Biochemist: The target is a DUF5679 domain-containing protein from Bacillota, and the binder is an antibody Fv with a heavy chain (HC) and a light chain (LC).

The target sequence is: MEAYKKWTAIPKESRKKIMSNVYCVNCSDAVTITNFTVKNDAYGILLKGECRTCGGRVARLVEMV

The starting design is: VH: QVQLVQSGAEVKKPGSSVKVSCKASGGTFRLYEISWVRQAPGQGLEWMGWIIALAGFTNYAQKFQGRVIITADESSNTAYMELNSLKSEDTAVYYCAKHSDLYYHGGSLYFGDELDIWGQGTMVTVSS VL: DIVLTQTPLSLPVSLGDQASISCRSSQSLLSKNRNYSLHWYLQKPGQSPKLLIYKASKRASGVPDRFSGSGSGTDFTLKISRVEAEDLGVYFCSQLSSGWTTTFGAGTKLELK

Predicted starting complex, target first:
């Protein structure tokens, strides 16, 4: 199944929580991911994009067992 | 114990392409981040781009955008760098180098920074 | 783009000398946790570069304590307290402060007088 469809199948409130709970090494803190793409992974889906605060690279794996 | 072993030297004509391989041993390749760095004879180091093997997340230096393609093959634990439209000024030693350990925790990827393991280098000579 | 300026470009020494190499960044490399993304590599003749100092001041595994790194903001220094023959080569600084792009300084060649 296409990664975007898996992402949008997650409830909107859960998607918001996932998007705002991404670690940014440059900020040393949890941040909101922006300008991201979604890709299939062996263990679920991967969001990859930018830290809203500093623009640094961030990625979040959403496990889907 | 992590080692990066690169493919052998190449001689290329202007206008052609080259694809250099970088085979990793040890560790968990899908969590590796590999940069490609080149060094023209007698010159300094020039970063070309990186790839994270997991999901093929990449970024390229603007100078090489449109000419370089960096890929990773998890089944062979190998990263590749392909440089197209070769010119004589592309004559250089091309290195692959692994960033410090990448891991994930609580869903997030924690990226490494410094280049702690380097391949032996691959000489690419572009001449007519 | 962040530019790293190394000085000097060539540093002639005698064995046993102290050596000091500067790396200046065009923008502050300040990190929230003071873990500056400024790293030092040594490339010995005929070899690949090897990591020497990371995050401005931390020695990589196996690096002798005669090597020390310091600095903050835009100004960083690598010092060698007593130069040995195995220390000869080219020293490069690098940065990756936002995680997207790496840049290197032009290098400083440490060589015998």
């Amino acid at each position: 199944m296409e990664a975007y469809k898996k992402w949008t199948a997650i409830p909107k409130e859960s998607r918001k929580k996932i998007m705002s709970n991404v670690y940014c090494v440059n900020c040393s803190d949890a941040v909101t991911i922006t300008n991201f793409t979604v890709k299939n992974d062996a263990y679920g889906i991967l969001l990859k994009g930018e830290c809203r605060t500093c623009g640094g690279r961030v990625a979040r794996l959403v496990e889907m067992v | 114990q992590v080692q990066l072993v690169q493919s052998g030297a190449e001689v290329k004509k202007p206008g052609s392409s080259v694809k250099v391989s970088c085979k990793a041993s040890g560790g968990t390749f899908r969590l590796y981040e590999i940069s490609w760095v080149r060094q023209a004879p007698g010159q300094g180091l020039e970063w070309m781009g990186w790839i994270i093997a997991l999901a093929g997340f990449t970024n390229y230096a603007q100078k090489f955008q449109g000419r370089v393609i960096i890929t990773a093959d998890e089944s062979s634990n190998t990263a590749y760098m392909e440089l197209n439209s070769l010119k004589s000024e592309d004559t250089a030693v091309y290195y692959c180098a692994k960033h410090s350990d990448l891991y994930y925790h609580g869903g997030s990827l924690y990226f490494g920074d410094e280049l702690d393991i380097w391949g032996q280098g691959t000489m690419v000579t572009v001449s007519s | 783009d962040i530019v790293l300026t190394q000085t000097p470009l060539s540093l002639p020494v005698s064995l046993g000398d102290q050596a000091s190499i500067s790396c200046r960044s065009s923008q502050s490399l300040l990190s929230k946790n003071r873990n500056y993304s400024l790293h030092w590599y040594l490339q010995k003749p005929g070899q690949s570069p090897k990591l020497l100092i990371y995050k401005a001041s931390k020695r990589a595994s196996g690096v002798p304590d005669r090597f020390s790194g310091s600095g903050s903001g835009t100004d960083f220094t690598l010092k060698i307290s007593r130069v040995e023959a195995e220390d000869l080569g080219v020293y490069f600084c690098s940065q990756l402060s936002s995680g997207w792009t790496t840049t290197f300084g032009a290098g400083t060649k440490l060589e015998l007088k």

What does the site look like?

Structural biologist: It is a patch of strands and adjoining loops. The target's strands present Tyr23, Leu46, Lys48 and the stretch from Arg57 to Leu61, while its loops add Val25, Asn26 and Asp41. Numbering runs sequentially along each chain, without an antibody scheme. All the structures and shifts in binding here are computed, not measured.

Biochemist: The first candidate changes HC Phe57 to Asp and HC Leu109 to Phe. Phe57, in CDR-H2, rests against target Lys48. Leu109, in CDR-H3, touches target Ala59 and shares a backbone hydrogen bond with it. What happens?

Structural biologist: Predicted affinity falls, so the starting design remains our reference, the best so far. No reliable pose emerges, and this pair alone cannot tell us which change is responsible.

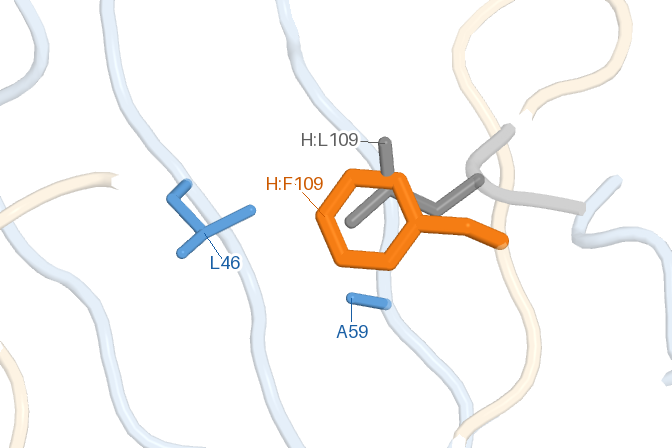
HC Leu109 to Phe is shown near target Leu46 and Ala59, with the old side chain gray, the new one orange and target residues blue. The close-ups each come from a single predicted structure, whose polar contacts are dashed; the text follows the consensus of the predictions, so the two can differ.

Biochemist: What about HC Tyr110 to Met? This CDR-H3 tyrosine lies against target Tyr23.

Structural biologist: Predicted affinity falls sharply, and Tyr110 stays. The binder cannot be placed with confidence, so I can only suggest that a flexible methionine is a poor substitute for the broad, rigid ring.

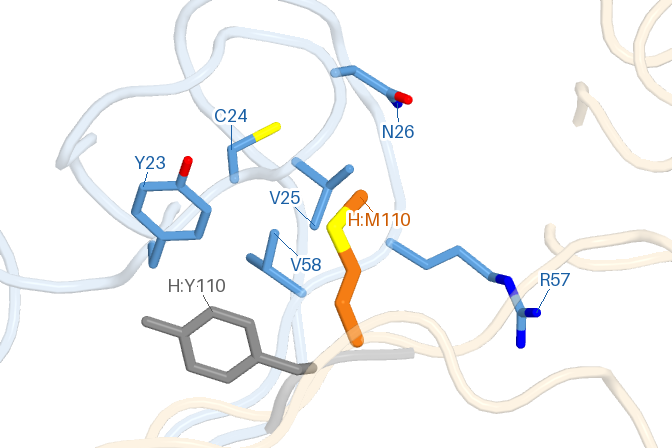
HC Tyr110 to Met is shown with target Tyr23, Cys24, Val25, Asn26, Arg57 and Val58.

Biochemist: And HC Leu109 to Phe by itself, at that contact with target Ala59?

Structural biologist: There is a large fall in predicted affinity, so the reference keeps leucine. The pose is too uncertain to read. Perhaps the bulkier ring is hard to accommodate in the loop as it stands.

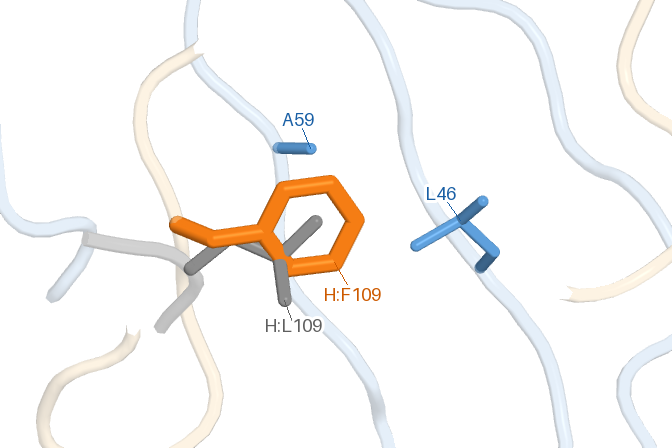
HC Leu109 to Phe is shown beside target Leu46 and Ala59.

Biochemist: Suppose the change is HC Phe57 to Trp, where the phenyl ring meets target Lys48?

Structural biologist: Predicted affinity rises greatly, and this becomes the reference. Trp57 keeps the contact with target Lys48 and reaches target Arg57 too. Both have long aliphatic stems and positive tips that suit an electron-rich indole, which may explain the gain. It comes despite the loss of hydrogen bonds from HC Tyr104 to target Glu63 and from HC Gly112 to target Arg57.

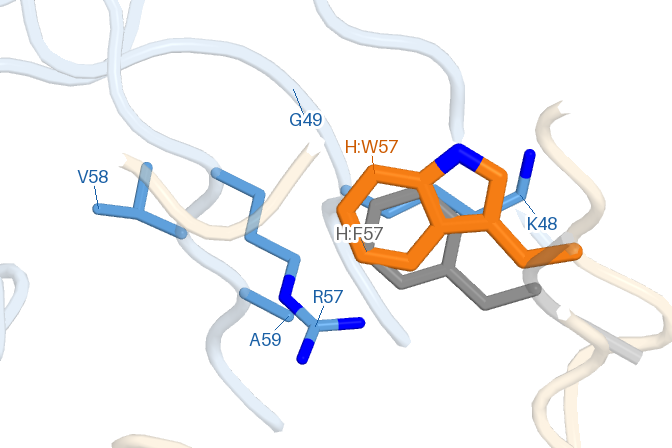
HC Phe57 to Trp is shown with target Lys48, Gly49, Arg57, Val58 and Ala59.

Biochemist: In CDR-L3, a candidate combines LC Ser98 to Asp with LC Gly99 to Tyr. Both original residues hydrogen-bond to target Arg57 through their backbones. How does it fare?

Structural biologist: Its predicted affinity falls, and neither change is kept. Tyr99 retains its bond and meets target Val25 and Asn26, but Asp98 loses its bond and only grazes target Gly56. That loss may outweigh the added packing, though the two effects cannot be separated.

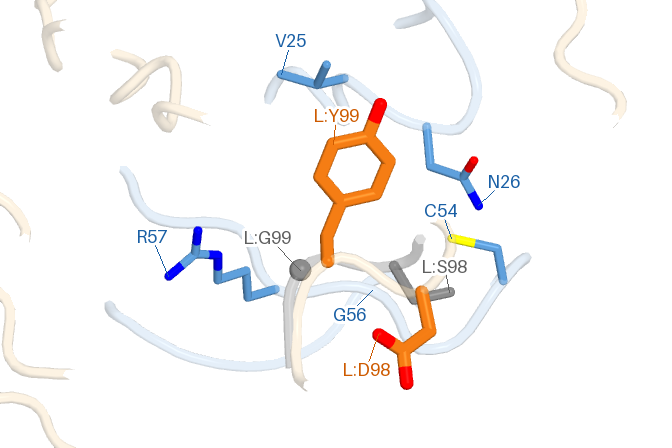
LC Ser98 to Asp and Gly99 to Tyr are shown with target Val25, Asn26, Cys54, Gly56 and Arg57.

Biochemist: LC Ser31, in CDR-L1, just brushes target Asn26. What does Ser31 to Arg do?

Structural biologist: Predicted affinity holds about level, so serine stays. The arginine settles against target Asn26, and LC Trp100 regains a contact with target Gly49. The cost of ordering a long, flexible side chain may cancel what those contacts offer.

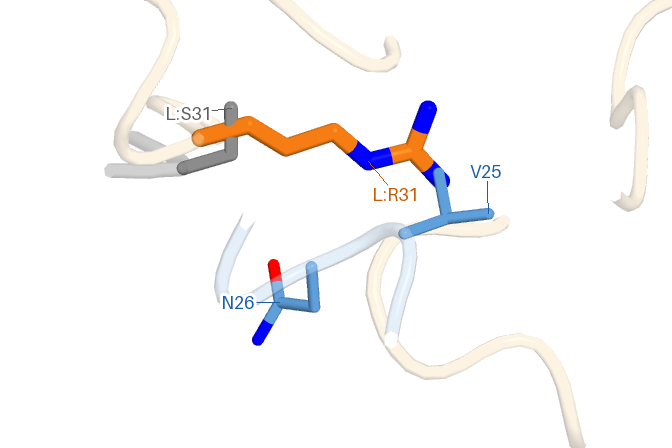
LC Ser31 to Arg is shown beside target Val25 and Asn26.

Biochemist: How about HC Trp57 to Asp, replacing the indole that lies on target Lys48 and Arg57?

Structural biologist: Predicted affinity falls steeply, and Trp57 is retained. There is no dependable pose. An acid might seem a natural partner for two basic residues, but the results suggest that broad packing surface is worth more here than opposite charge.

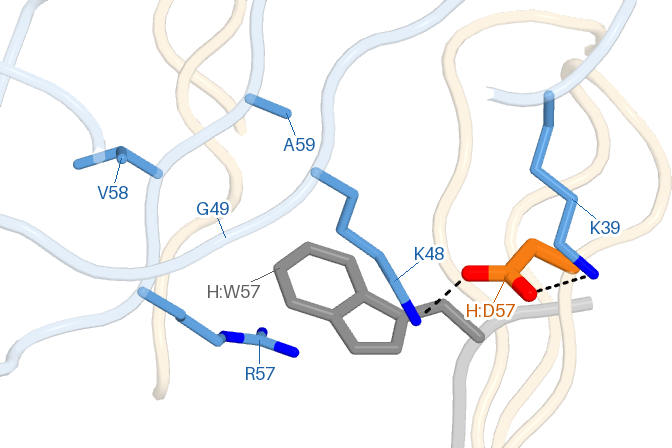
HC Trp57 to Asp is shown with target Lys39, Lys48, Gly49, Arg57, Val58 and Ala59.

Biochemist: What comes of HC Leu109 to Tyr? The leucine still touches target Ala59 and pairs with its backbone.

Structural biologist: A fall in predicted affinity, leaving the reference as it is. Tyr109 preserves both interactions and adds target Leu46, while HC Tyr110 reaches target Val25. These contacts do not explain the result, although partly burying a hydroxyl could carry a cost.

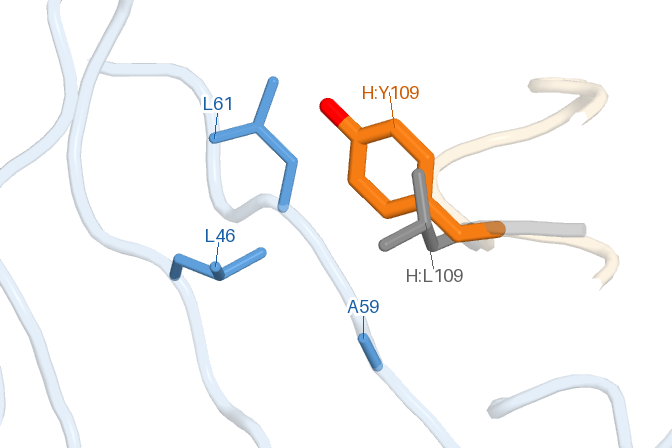
HC Leu109 to Tyr is shown with target Leu46, Ala59 and Leu61.

Biochemist: Another candidate pairs HC Gly107 to Asn with HC Leu109 to Phe. Gly107 makes a backbone hydrogen bond with target Leu61, along the strand from Leu109's partner, target Ala59. What is the result?

Structural biologist: Predicted affinity rises, and both changes enter the reference. The backbone bonds survive, Asn107 leans on target Leu61, and Phe109 spans target Leu46 and Ala59. Nearby, HC His105 gains target Tyr23, while HC Phe111 loses its packing against target Arg57 and Val58.

Phe109 alone is strongly disfavored in the starting design, so its effect seems to depend on its surroundings, which now include HC Asn107 and Trp57. Asn107 never appears alone, so neither change can take the credit.

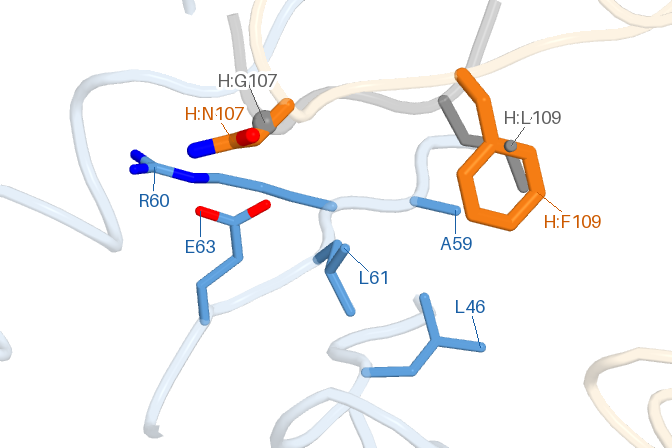
HC Gly107 to Asn and Leu109 to Phe are shown with target Leu46, Ala59, Arg60, Leu61 and Glu63.

Biochemist: HC Tyr110 now covers target Tyr23 and Val25. What follows from Tyr110 to Asn?

Structural biologist: This candidate's predicted affinity falls, so the tyrosine remains. Asn110 hydrogen-bonds to the backbone of target Tyr23 and Val25 and touches target Cys24 and Val25. However, LC Ser98 and Gly99 lose their bonds to target Arg57. Together with the methionine result, this suggests that the ring helps seat the binder in a way neither replacement does.

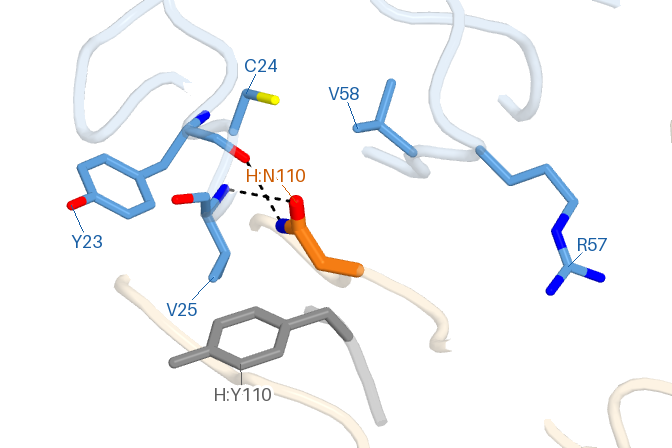
HC Tyr110 to Asn is shown with target Tyr23, Cys24, Val25, Arg57 and Val58.

Biochemist: In CDR-H2, the backbone of HC Ala55 now hydrogen-bonds to target Lys48. What about Ala55 to Phe?

Structural biologist: That brings a rise in predicted affinity and a new reference. Phe55 lies against target Leu46, and the pose shifts. HC Trp57 trades target Arg57 for target Lys39 and Leu46, and HC His99 gains a hydrogen bond to target Arg57. HC Trp50 leaves that arginine, and the salt bridge from HC Arg30 to target Asp41 disappears. Better burial of the target's hydrophobic Leu46 is a plausible reason, though the whole rearrangement may contribute.

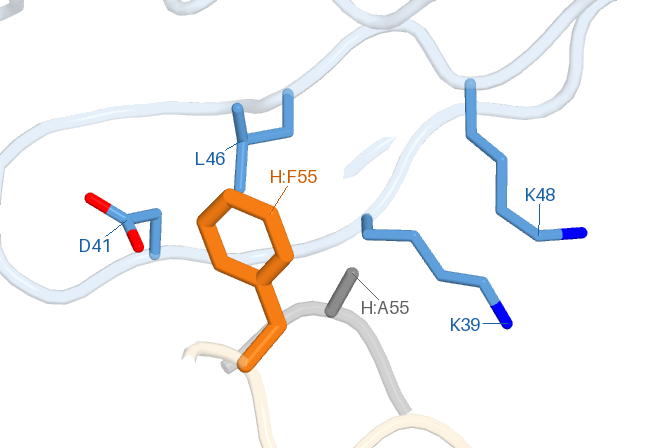
HC Ala55 to Phe is shown with target Lys39, Asp41, Leu46 and Lys48.

Biochemist: In this reference, HC Phe111 lies across target Arg57, Val58 and Ala59 and pairs with that arginine's backbone. How does Phe111 to Leu do?

Structural biologist: Predicted affinity falls a long way, and Phe111 is kept. Leucine makes only glancing contact with target Arg57, and LC Lys55 loses a hydrogen bond to target Asn26. Being hydrophobic is apparently not enough here without the ring's reach and flat face.

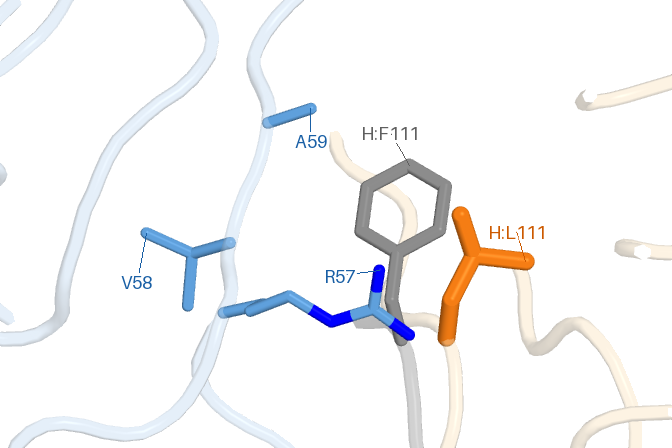
HC Phe111 to Leu is shown with target Arg57, Val58 and Ala59.

Biochemist: And HC Glu33 to Val? This CDR-H1 glutamate forms a salt bridge with target Arg57.

Structural biologist: The fall in predicted affinity is large, so Glu33 stays. No trustworthy pose is available, but a short, uncharged valine cannot form that bridge, and it probably leaves the arginine's charge less well balanced.

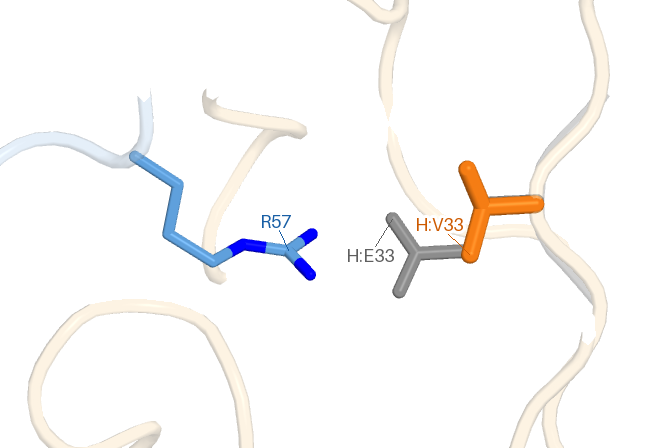
HC Glu33 to Val is shown near target Arg57, with the variant laid onto the earlier design's pose.

Biochemist: What happens with LC Arg34 to Gln, at a CDR-L1 position with no consistent target contact?

Structural biologist: Predicted affinity is essentially unchanged, and the reference keeps arginine. Glutamine makes no lasting contact either, which is probably why removing the charge matters so little.

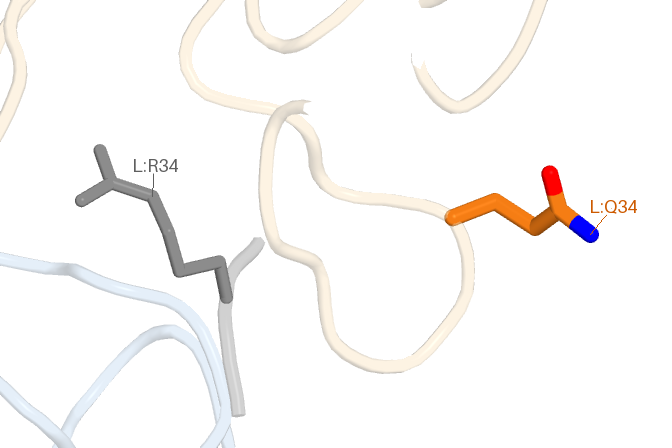
LC Arg34 to Gln is shown with the old binder laid onto the new pose and no target residue close enough to draw.

Biochemist: HC Ser108, in CDR-H3, touches target Tyr23 and hydrogen-bonds to its backbone. What does Ser108 to Thr give?

Structural biologist: About the same predicted affinity, so the change is not carried forward. Threonine keeps both interactions and adds target Val58, while HC Asn107 loses its packing against target Leu61. The hydroxyl common to serine and threonine probably does the useful work.

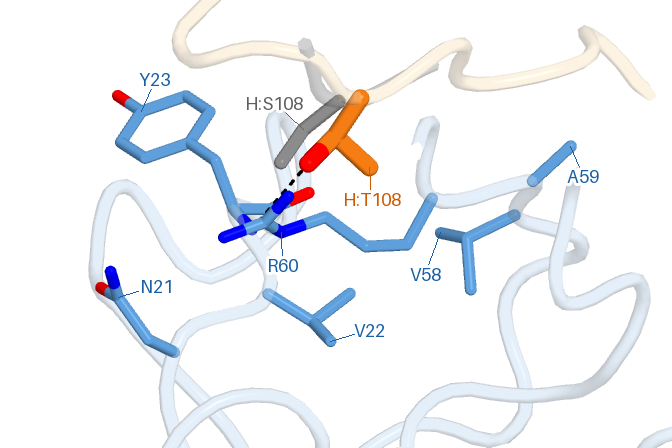
HC Ser108 to Thr is shown with target Asn21, Val22, Tyr23, Val58, Ala59 and Arg60.

Biochemist: Which design comes out best overall?

Structural biologist: The one carrying HC Ala55 to Phe, Phe57 to Trp, Gly107 to Asn and Leu109 to Phe, with the LC unchanged. Its predicted affinity is far above the starting design's, and its interface is modelled with confidence.

Its sequence is: VH: QVQLVQSGAEVKKPGSSVKVSCKASGGTFRLYEISWVRQAPGQGLEWMGWIIALFGWTNYAQKFQGRVIITADESSNTAYMELNSLKSEDTAVYYCAKHSDLYYHGNSFYFGDELDIWGQGTMVTVSS VL: DIVLTQTPLSLPVSLGDQASISCRSSQSLLSKNRNYSLHWYLQKPGQSPKLLIYKASKRASGVPDRFSGSGSGTDFTLKISRVEAEDLGVYFCSQLSSGWTTTFGAGTKLELK

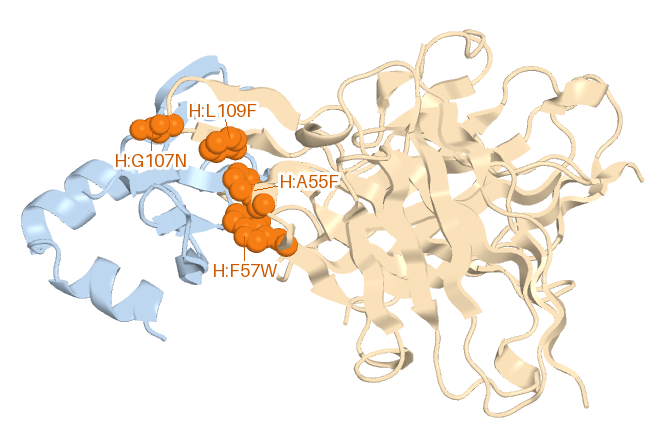
The whole final complex is shown with the target pale blue, the binder pale orange and the side chains that differ from the start as orange spheres.

Biochemist: So what does this target want from a binder?

Structural biologist: The predictions favor a CDR-H3 that runs along the target's strand, with HC positions 107, 109 and 111 pairing backbone to backbone with target Leu61, Ala59 and Arg57. That loop does best with aromatic rings at HC 110 and 111, and accepts either serine or threonine at HC 108. HC Asn107 and Phe109 are supported only as a pair, alongside HC Trp57.

In CDR-H2, the predictions favor large aromatics, HC Phe55 and Trp57, over the patch around target Leu46 and Lys48. They also favor keeping the acid at HC 33 opposite target Arg57, which HC His99 and Asp113 and LC Leu96 and Trp100 help surround.

The changes to avoid are removing that acid, giving up the rings at HC 57, 110 or 111, and enlarging HC 109 on its own. The paired change at LC 98 and 99 is also disfavored, and those in CDR-L1 offer no predicted gain. Extra contacts alone are a poor guide, since several candidates add them without any rise in predicted affinity.